# Designing a nanobody against a CinA C-terminal domain

A phenylalanine closes the chain of this target, a bacterial CinA C-terminal domain-containing protein, offering both an aromatic ring and a terminal carboxylate. Acidic side chains and a stretch of helix lie nearby. All structures and binding outcomes here are computer predictions, not measurements.

Target: MEKTGYAAETLIEHLREKHLTLGFAESCTGGLAAAAVVAVPGASDVFCGSVVSYANEVKHDLLGVPDTVLESAGAVSAPCALQMARGALDALGCDIAVSVTGIAGPGGGTEKKPVGTVYIAVASECGARGVRLSLGEAGGRQEIREAAVAAMLRLARAEAERILPF

Starting nanobody: QVQLQESGGGLVQAGGSLRLSCVASGRLRGNNIVVWFRQAPGKERKFVAAIKHRVTKYAESVKGRFTISRDNAKNTVHLQMNSLKPEDTAVYYCHSIYGYRGESYWGKGTQVTVSS

Predicted starting complex, target first:
């Protein structure tokens, strides 16, 4: 918990120094990534917002995730996370967008994608890339969601360091 | 789909000022880079100024005389040109570059003529 607050603080300061802006595409986190960032005074200097695309139709309509991806790989998948991040980059007009989609539980897991399976992705001028996380040992539903937020903030920071100065 | 339209050019005496505007038909986002270029007769287009979010850059030849700014409410980027010189005579073009997609758009240009 304290680590996430520190991570958000340092991320905001780093983004401010580089004149970069941040946005999110959330699903299983339900706005927790946005809340973590907004909790930092001065976040409005760098934070554009978050699209909480919980339903598949919202992922499609607001973030442009293709129906073919949702119908084949599904919402909890690398292709979906990548498209969510790219969609948020376009929709929010930010420099960095980080997405998250996953299975926070207690239900919804499968043998191939158990509870705690979470995909995150980041998009920027450098392209887009994703990471699959296995967060089942974080605890219950809330702990999985919070662990996902912590990973999103680290991915955003890593991407900010990759972006060349304007 | 985005169209850019420049305005504000004209004839002005050396030492005078002009304010150019570039209005976009689509919403300009903070991550769009908007650049002013100019092209004198028979020469290549040359960089003048750029803006991304609140960060600005200028060609050495115009630093201190020109100011680029953004008005998000009006979807417009401005170039304030002060202390104009005859060598500033050119067609001025507005250019927008969209972030990670790399799409770019050009306006049709506006003529600036600075007389002695």
């Amino acid at each position: 918990m304290e680590k996430t607050g520190y991570a958000a603080e340092t991320l905001i300061e780093h983004l401010r120094e580089k004149h970069l802006t941040l946005g999110f595409a959330e699903s299983c986190t339900g706005g927790l990534a946005a809340a973590a960032v907004v909790a930092v005074p001065g976040a409005s200097d760098v934070f554009c917002g978050s699209v909480v695309s919980y339903a598949n139709e919202v992922k499609h309509d607001l973030l442009g995730v293709p129906d073919t991806v949702l119908e084949s790989a599904g919402a909890v998948s690398a292709p979906c996370a990548l498209q969510m991040a790219r969609g948020a980059l376009d929709a929010l007009g930010c420099d960095i967008a980080v997405s998250v989609t996953g299975i926070a539980g207690p239900g919804g897991g499968t043998e191939k994608k158990p509870v705690g399976t979470v995909y995150i992705a980041v998009a920027s001028e450098c392209g887009a890339r994703g990471v699959r996380l296995s967060l089942g040992e974080a605890g219950g539903r809330q702990e999985i969601r919070e662990a996902a937020v912590a990973a999103m903030l680290r991915l955003a920071r890593a991407e900010a360091e990759r972006i060349l100065p304007f | 789909q985005v169209q850019l339209q420049e305005s504000g050019g004209g004839l002005v005496q050396a030492g005078g000022s002009l304010r150019l505007s570039c209005v976009a038909s689509g919403r300009l986002r903070g991550n769009n880079i908007v650049v002013w270029f100019r092209q004198a007769p028979g020469k290549e287009r040359k960089f003048v100024a750029a803006i991304k979010h609140r960060v600005t850059k200028y060609a050495e030849s115009v630093k201190g005389r020109f100011t680029i700014s953004r008005d998000n409410a009006k979807n417009t980027v401005h170039l304030q040109m002060n202390s104009l010189k005859p060598e500033d005579t050119a067609v001025y073009y507005c250019h927008s570059i969209y972030g990670y997609r790399g799409e770019s758009y050009w306006g049709k240009g506006t003529q600036v003529t600075v007389s002695s």

Numbering runs sequentially along each chain, without an antibody scheme. Each trial makes substitutions in the nanobody and is compared with the template, the best design so far.

## CDR2 and the neighbouring loops

### What do K52Q and H53Q do in CDR2?

Result: The pair is predicted to weaken binding. In the template, Lys52 forms salt bridges with target Asp95 and Glu125 and touches Phe166, while His53 meets Thr21 and hydrogen-bonds to Asp95. The variant cannot be placed reliably, perhaps because neutral glutamines suit this acidic patch poorly.

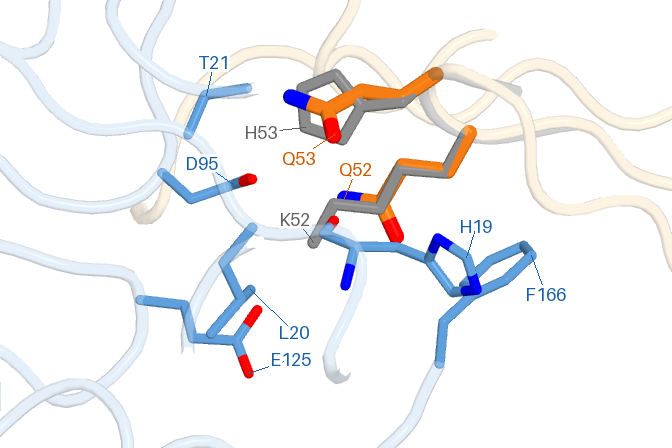
K52Q and H53Q overlaid on the template's pose near target Thr21, Asp95, Glu125 and Phe166, with old side chains gray, new ones orange and target residues blue. The close-ups each come from a single predicted structure, whose polar contacts are dashed; the description keeps to bonds found in a majority of the models.

### How does K57E in CDR2 fare with R101K in CDR3?

Result: Predicted affinity is lower, and the pose is uncertain. Lys57 lies against target Phe166 and hydrogen-bonds to its backbone, where glutamate might be repelled by the terminal carboxylate. The salt bridge from Arg101 to target Asp90 may also suffer.

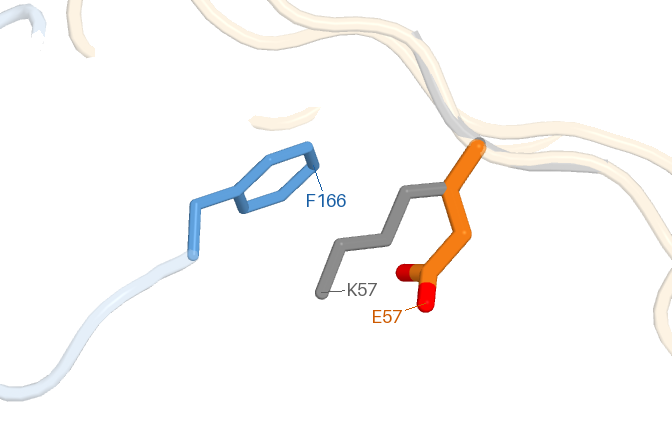
K57E overlaid on the template's pose beside target Phe166.

### What follows from N32S in CDR1?

Result: N32S is predicted to boost binding and enters the template. Neither asparagine nor serine holds a steady target contact, so the effect may be indirect. Elsewhere, Tyr100 reaches target Ser124 and Arg29 leaves Gly93, but these shifts offer no clear explanation.

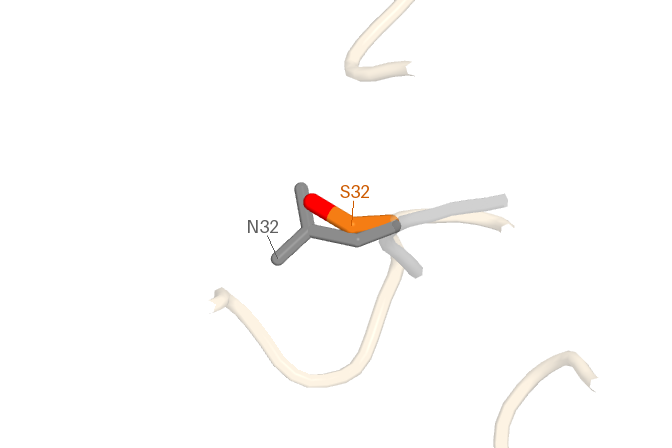
N32S, with no target residue close enough to be drawn.

## CDR3 beside the target's Arg86 and Leu89

### What happens with Y100F?

Result: This variant is predicted to bind more weakly. Tyr100 rests against target Arg86, Leu89 and Ser124 and hydrogen-bonds to Arg86. Phenylalanine lacks the hydroxyl, which may matter in this template, although the new pose is too uncertain to tell.

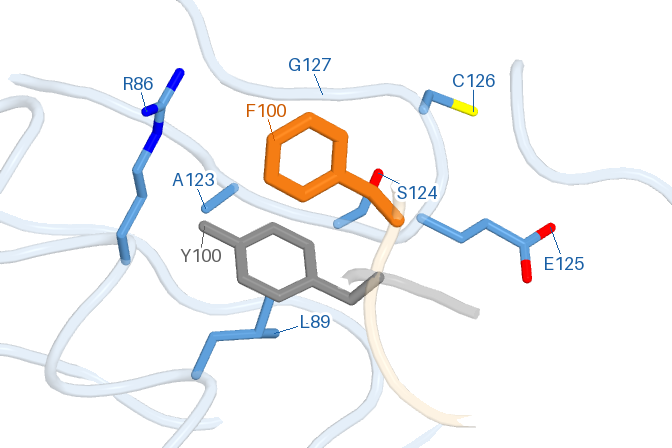
Y100F near target Arg86, Leu89 and Ser124.

### How does Y100F fare with N31S in CDR1?

Result: The combination is predicted to diminish binding. Asn31 touches target Gly93 and Cys94 and hydrogen-bonds to their backbones. Again no dependable pose emerges, and since Y100F does that alone, the trial says little about serine.

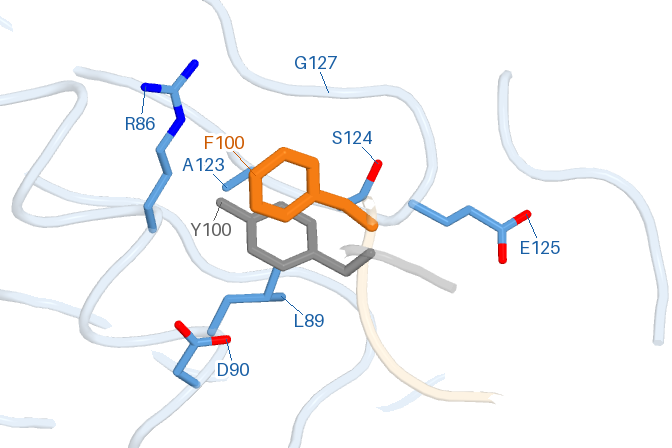
Y100F near target Arg86, Leu89 and Asp90.

### How does Y100F fare with G99K next door?

Result: Together they are predicted to strengthen binding, and both join the template. Gly99 has no steady contact, whereas Lys99 lies against target Glu125. Phe100 gives up the hydrogen bond to target Arg86 but touches Arg86, Leu89, Ala123 and Ser124. Comparison with Y100F alone credits the lysine, which may steady the loop beside an acidic neighbour.

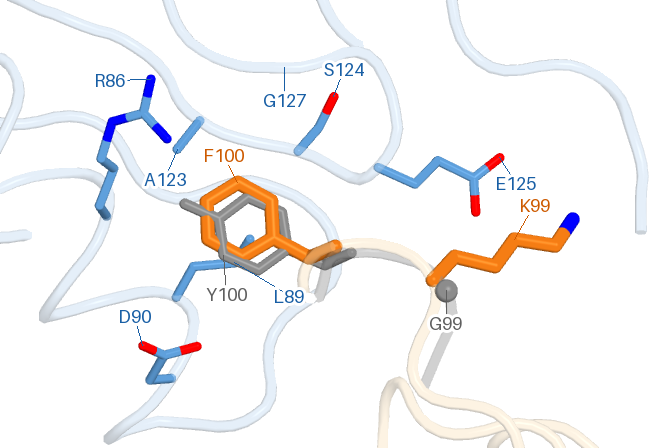
G99K and Y100F near target Arg86, Leu89 and Glu125.

## Around the target's Asp90 and the edges of the site

### What comes of R29H in CDR1 with R101K?

Result: Predicted affinity is much lower. Like Arg29, His29 touches target Asp90 and hydrogen-bonds to its backbone, and it also reaches Leu89 and Gly93. Lys101 keeps the salt bridge to Asp90. These contacts do not explain the drop.

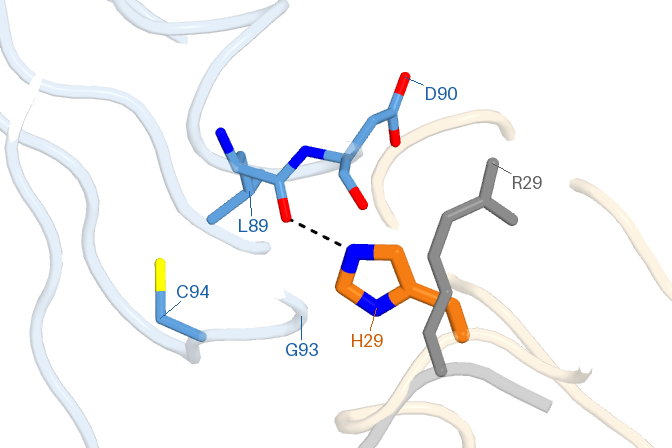
R29H beside target Leu89, Asp90 and Gly93.

### What do K99R and R101L do in CDR3?

Result: They are predicted to be damaging. Arg99 adds a salt bridge to target Glu125, but Leu101 loses the one to Asp90, and Arg29 loses its hydrogen bond to that residue's backbone. The losses at Asp90 plausibly outweigh the gain.

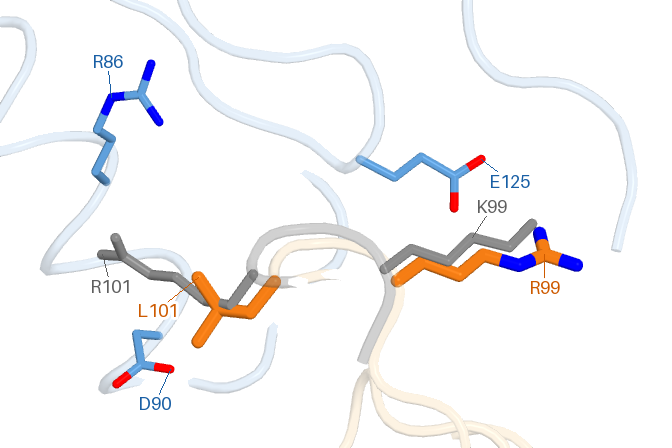
K99R and R101L near target Arg86, Asp90 and Glu125.

### What is the effect of R54M in CDR2?

Result: R54M is predicted to be tolerated, with little change, and the template keeps arginine. Arg54 only grazes target Asp45 and methionine makes no steady contact, suggesting that this position contributes little.

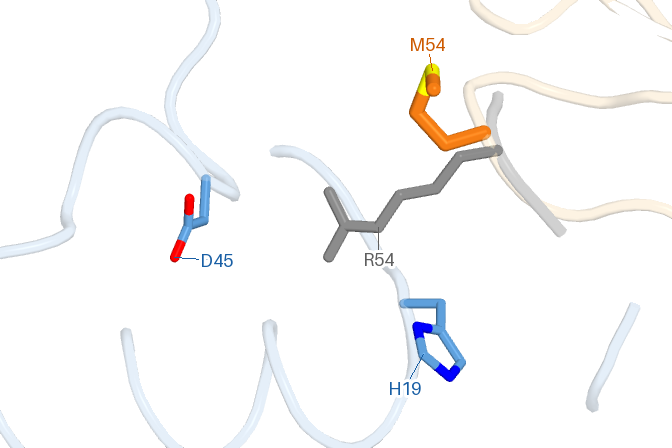
R54M near target His19 and Asp45.

### What does Y98H do in CDR3?

Result: This single substitution is predicted to weaken binding greatly. Tyr98 hydrogen-bonds to target Asp90, but the shorter histidine makes no steady contact. Arg27 also loses its bond to the Asp90 backbone, so tyrosine's reach may help position the surrounding loops.

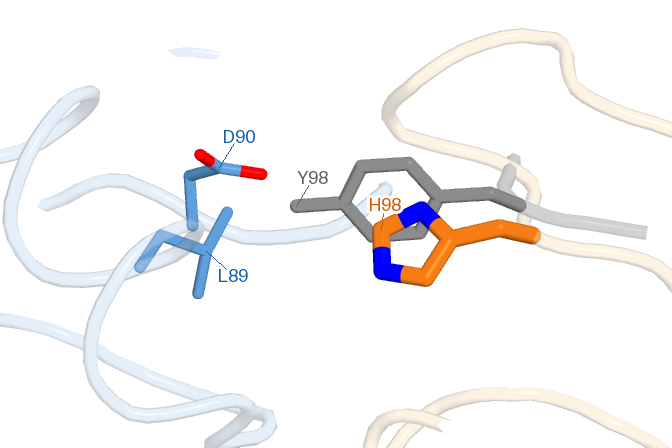
Y98H near target Leu89 and Asp90.

### How do R27K in CDR1 and Y98L fare?

Result: The design is predicted to bind more weakly. Arg27 hydrogen-bonds to the backbones of target Asp90 and Ala91, and Tyr98 to Asp90, yet neither replacement holds a contact. Phe100 shifts from target Arg86 and Ser124 toward Asp90. The missing hydrogen bonds are a likely cause.

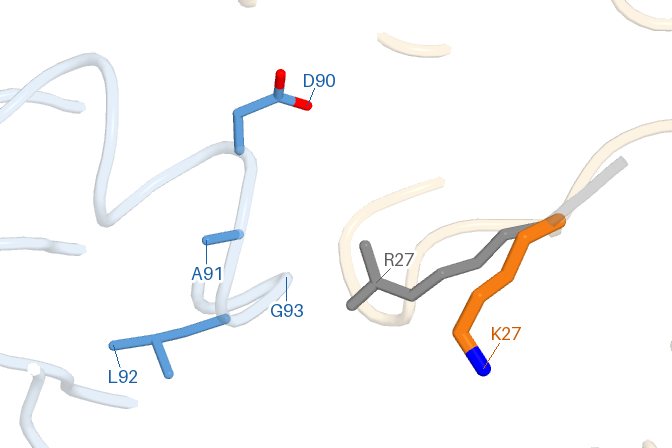
R27K near target Asp90 and Ala91.

### What happens when N31I accompanies R101E?

Result: The pair is predicted to be severely damaging, and no trustworthy pose is found. Isoleucine lacks the polar side chain that Asn31 sets beside target Gly93 and Cys94. Glutamate replaces the salt-bridge partner of target Asp90 with a like charge. Either could be responsible.

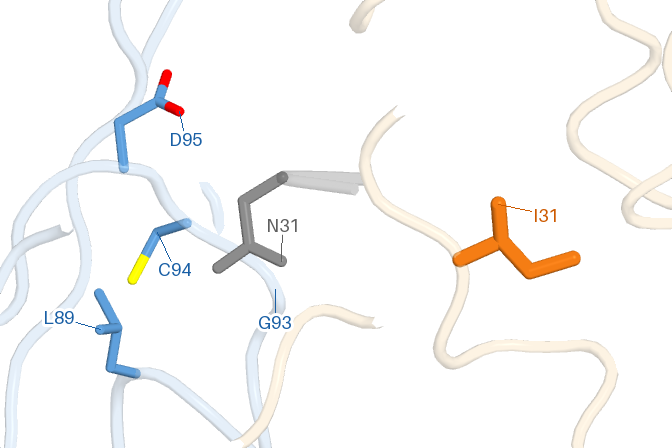
N31I overlaid on the template's pose near target Gly93, Cys94 and Asp95.

## The target helix and its adjoining loops

### What do R27D and F100L do together?

Result: They are predicted to diminish binding sharply. Asp27 loses arginine's bonds to the target's Asp90 and Ala91 backbones, whose carbonyls need a donor. Leu100 keeps only target Leu89 from the ring's broader footprint, while Arg29 leaves Asp90 and Lys99 leaves Glu125.

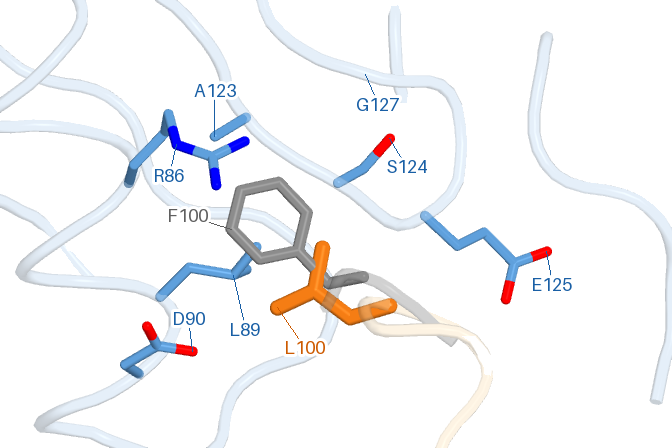
F100L near target Arg86, Leu89 and Ser124.

### How does CDR3 respond to K99P and F100Y?

Result: Predicted affinity falls. Pro99 loses lysine's contact with target Glu125 and may constrain the loop. Tyr100 keeps the ring's contacts with target Arg86, Leu89 and Ser124 but misses Ala123. The result fits a useful role for Lys99 without isolating it.

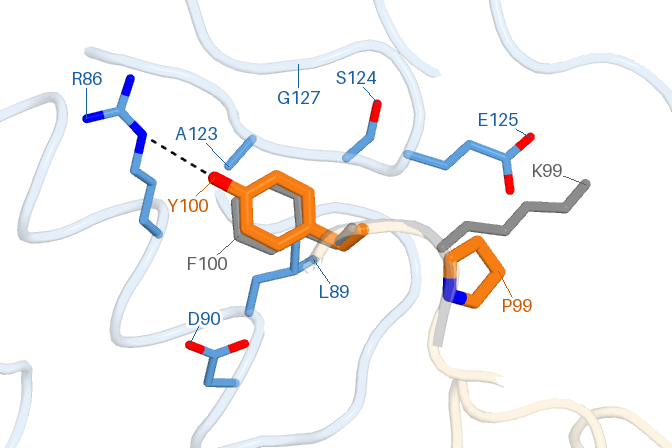
K99P and F100Y near target Arg86, Leu89 and Glu125.

### What follows from Y98L with F100I?

Result: These substitutions are predicted to weaken binding. Leu98 cannot supply tyrosine's hydrogen bond to target Asp90. Ile100 touches target Leu89 and Glu125 but gives up Arg86, Ala123 and Ser124. Arg27 and Lys99 lose their contacts too, suggesting that aliphatic side chains substitute poorly for the rings.

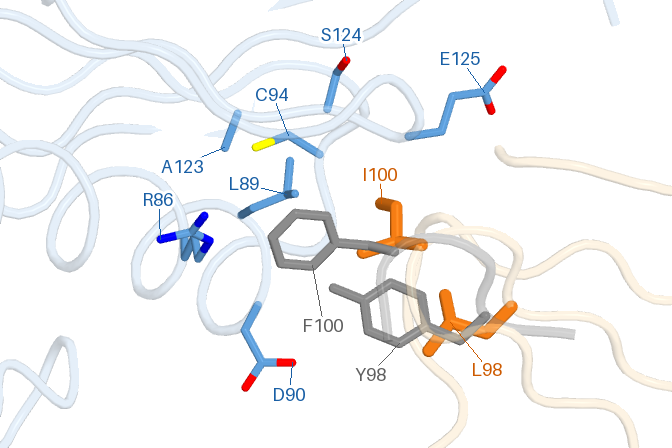
Y98L and F100I near target Leu89, Asp90 and Glu125.

### What do Y98F and R101L do together?

Result: Predicted affinity drops steeply. Phe98 only brushes target Asp90, Leu101 forms no salt bridge, and Arg29 loses its bond to the Asp90 backbone. Stripping this aspartate of polar partners probably costs more than Arg54 gains from a new bond to the target's Asp45 backbone.

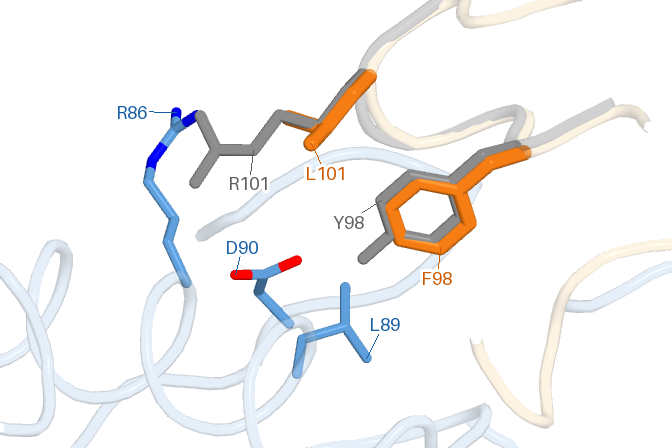
Y98F and R101L near target Arg86, Leu89 and Asp90.

### How does H53R in CDR2 fare with R101Y?

Result: The variant is predicted to bind far more weakly. Arg53 keeps histidine's hydrogen bond to target Thr21 but trades Asp95 for the Gly93 backbone. Tyr101 offers target Asp90 a hydrogen bond in place of a salt bridge. Phe100 reaches target Gly127, but Arg27 and Arg29 lose their backbone bonds, so the damage may be spread across the site.

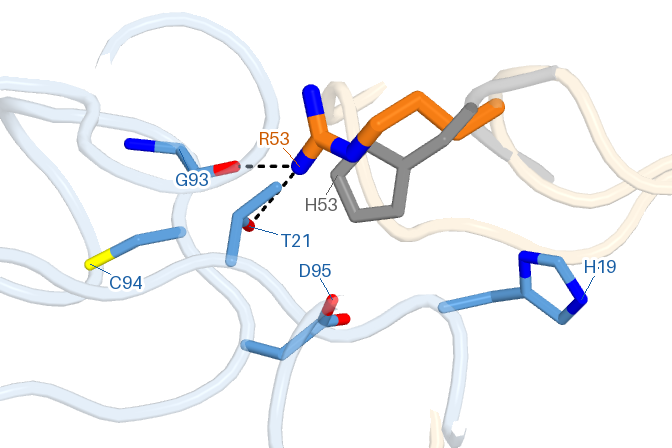
H53R near target Thr21, Gly93 and Asp95.

### What do R29P and N31S do in CDR1?

Result: The pair is predicted to be advantageous and enters the template. Pro29 gives up arginine's contacts with target Asp90 and just skims Gly93. Ser31 keeps the backbone-to-backbone bond with target Gly93 and trades Cys94 for Asp95, while Phe100 moves from Ser124 to Asp90. Proline may stiffen the loop favorably, but neither substitution can be credited alone.

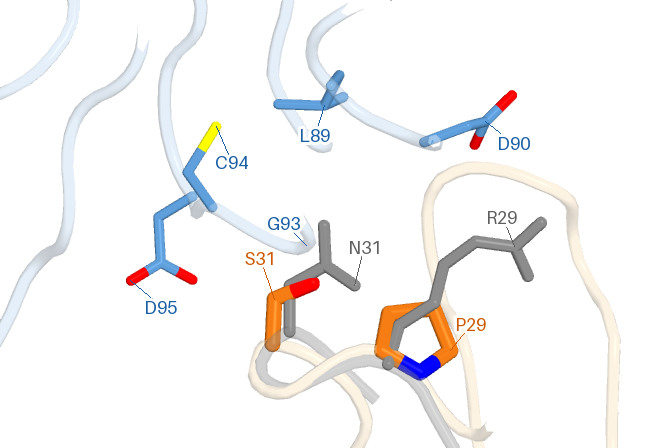
R29P and N31S near target Asp90, Gly93 and Asp95.

## What this target wants

The best design carries R29P, N31S, N32S, G99K and Y100F. It is predicted to bind much more tightly than the starting nanobody, with moderate confidence in the modelled interface.

Final nanobody: QVQLQESGGGLVQAGGSLRLSCVASGRLPGSSIVVWFRQAPGKERKFVAAIKHRVTKYAESVKGRFTISRDNAKNTVHLQMNSLKPEDTAVYYCHSIYKFRGESYWGKGTQVTVSS

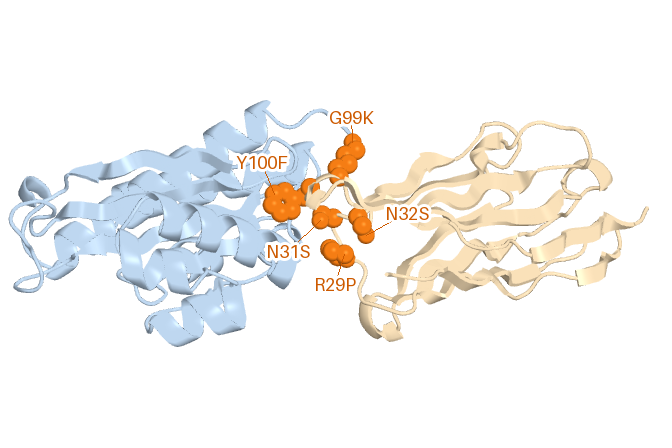
The final complex, with the target pale blue, the nanobody pale orange and side chains that differ from the start as orange spheres.

The predictions favor surrounding target Asp90 with polar partners: Tyr98 for a hydrogen bond, Arg101 for a salt bridge and Arg27 for the adjacent backbone. Tyr98 has the most direct support, since the arginines are only ever changed alongside other residues. Over target Arg86 and Leu89, they favor an aromatic ring at position 100, with phenylalanine succeeding when Lys99 sits beside target Glu125.

In CDR2, the models favor keeping Lys52 and His53 for target Asp95 and Thr21. Ile33, Lys52, Val55 and Lys57 surround the target's terminal Phe166, while position 54 appears permissive. In CDR1, serine is favored at 32, as is proline at 29 paired with serine at 31.

The predictions argue against designs that put acids at 27, 57 or 101, aliphatic residues at 98 or 100, or an uncharged residue at 101. Most of these warnings come from paired substitutions, and a substitution's predicted effect can depend on its neighbours.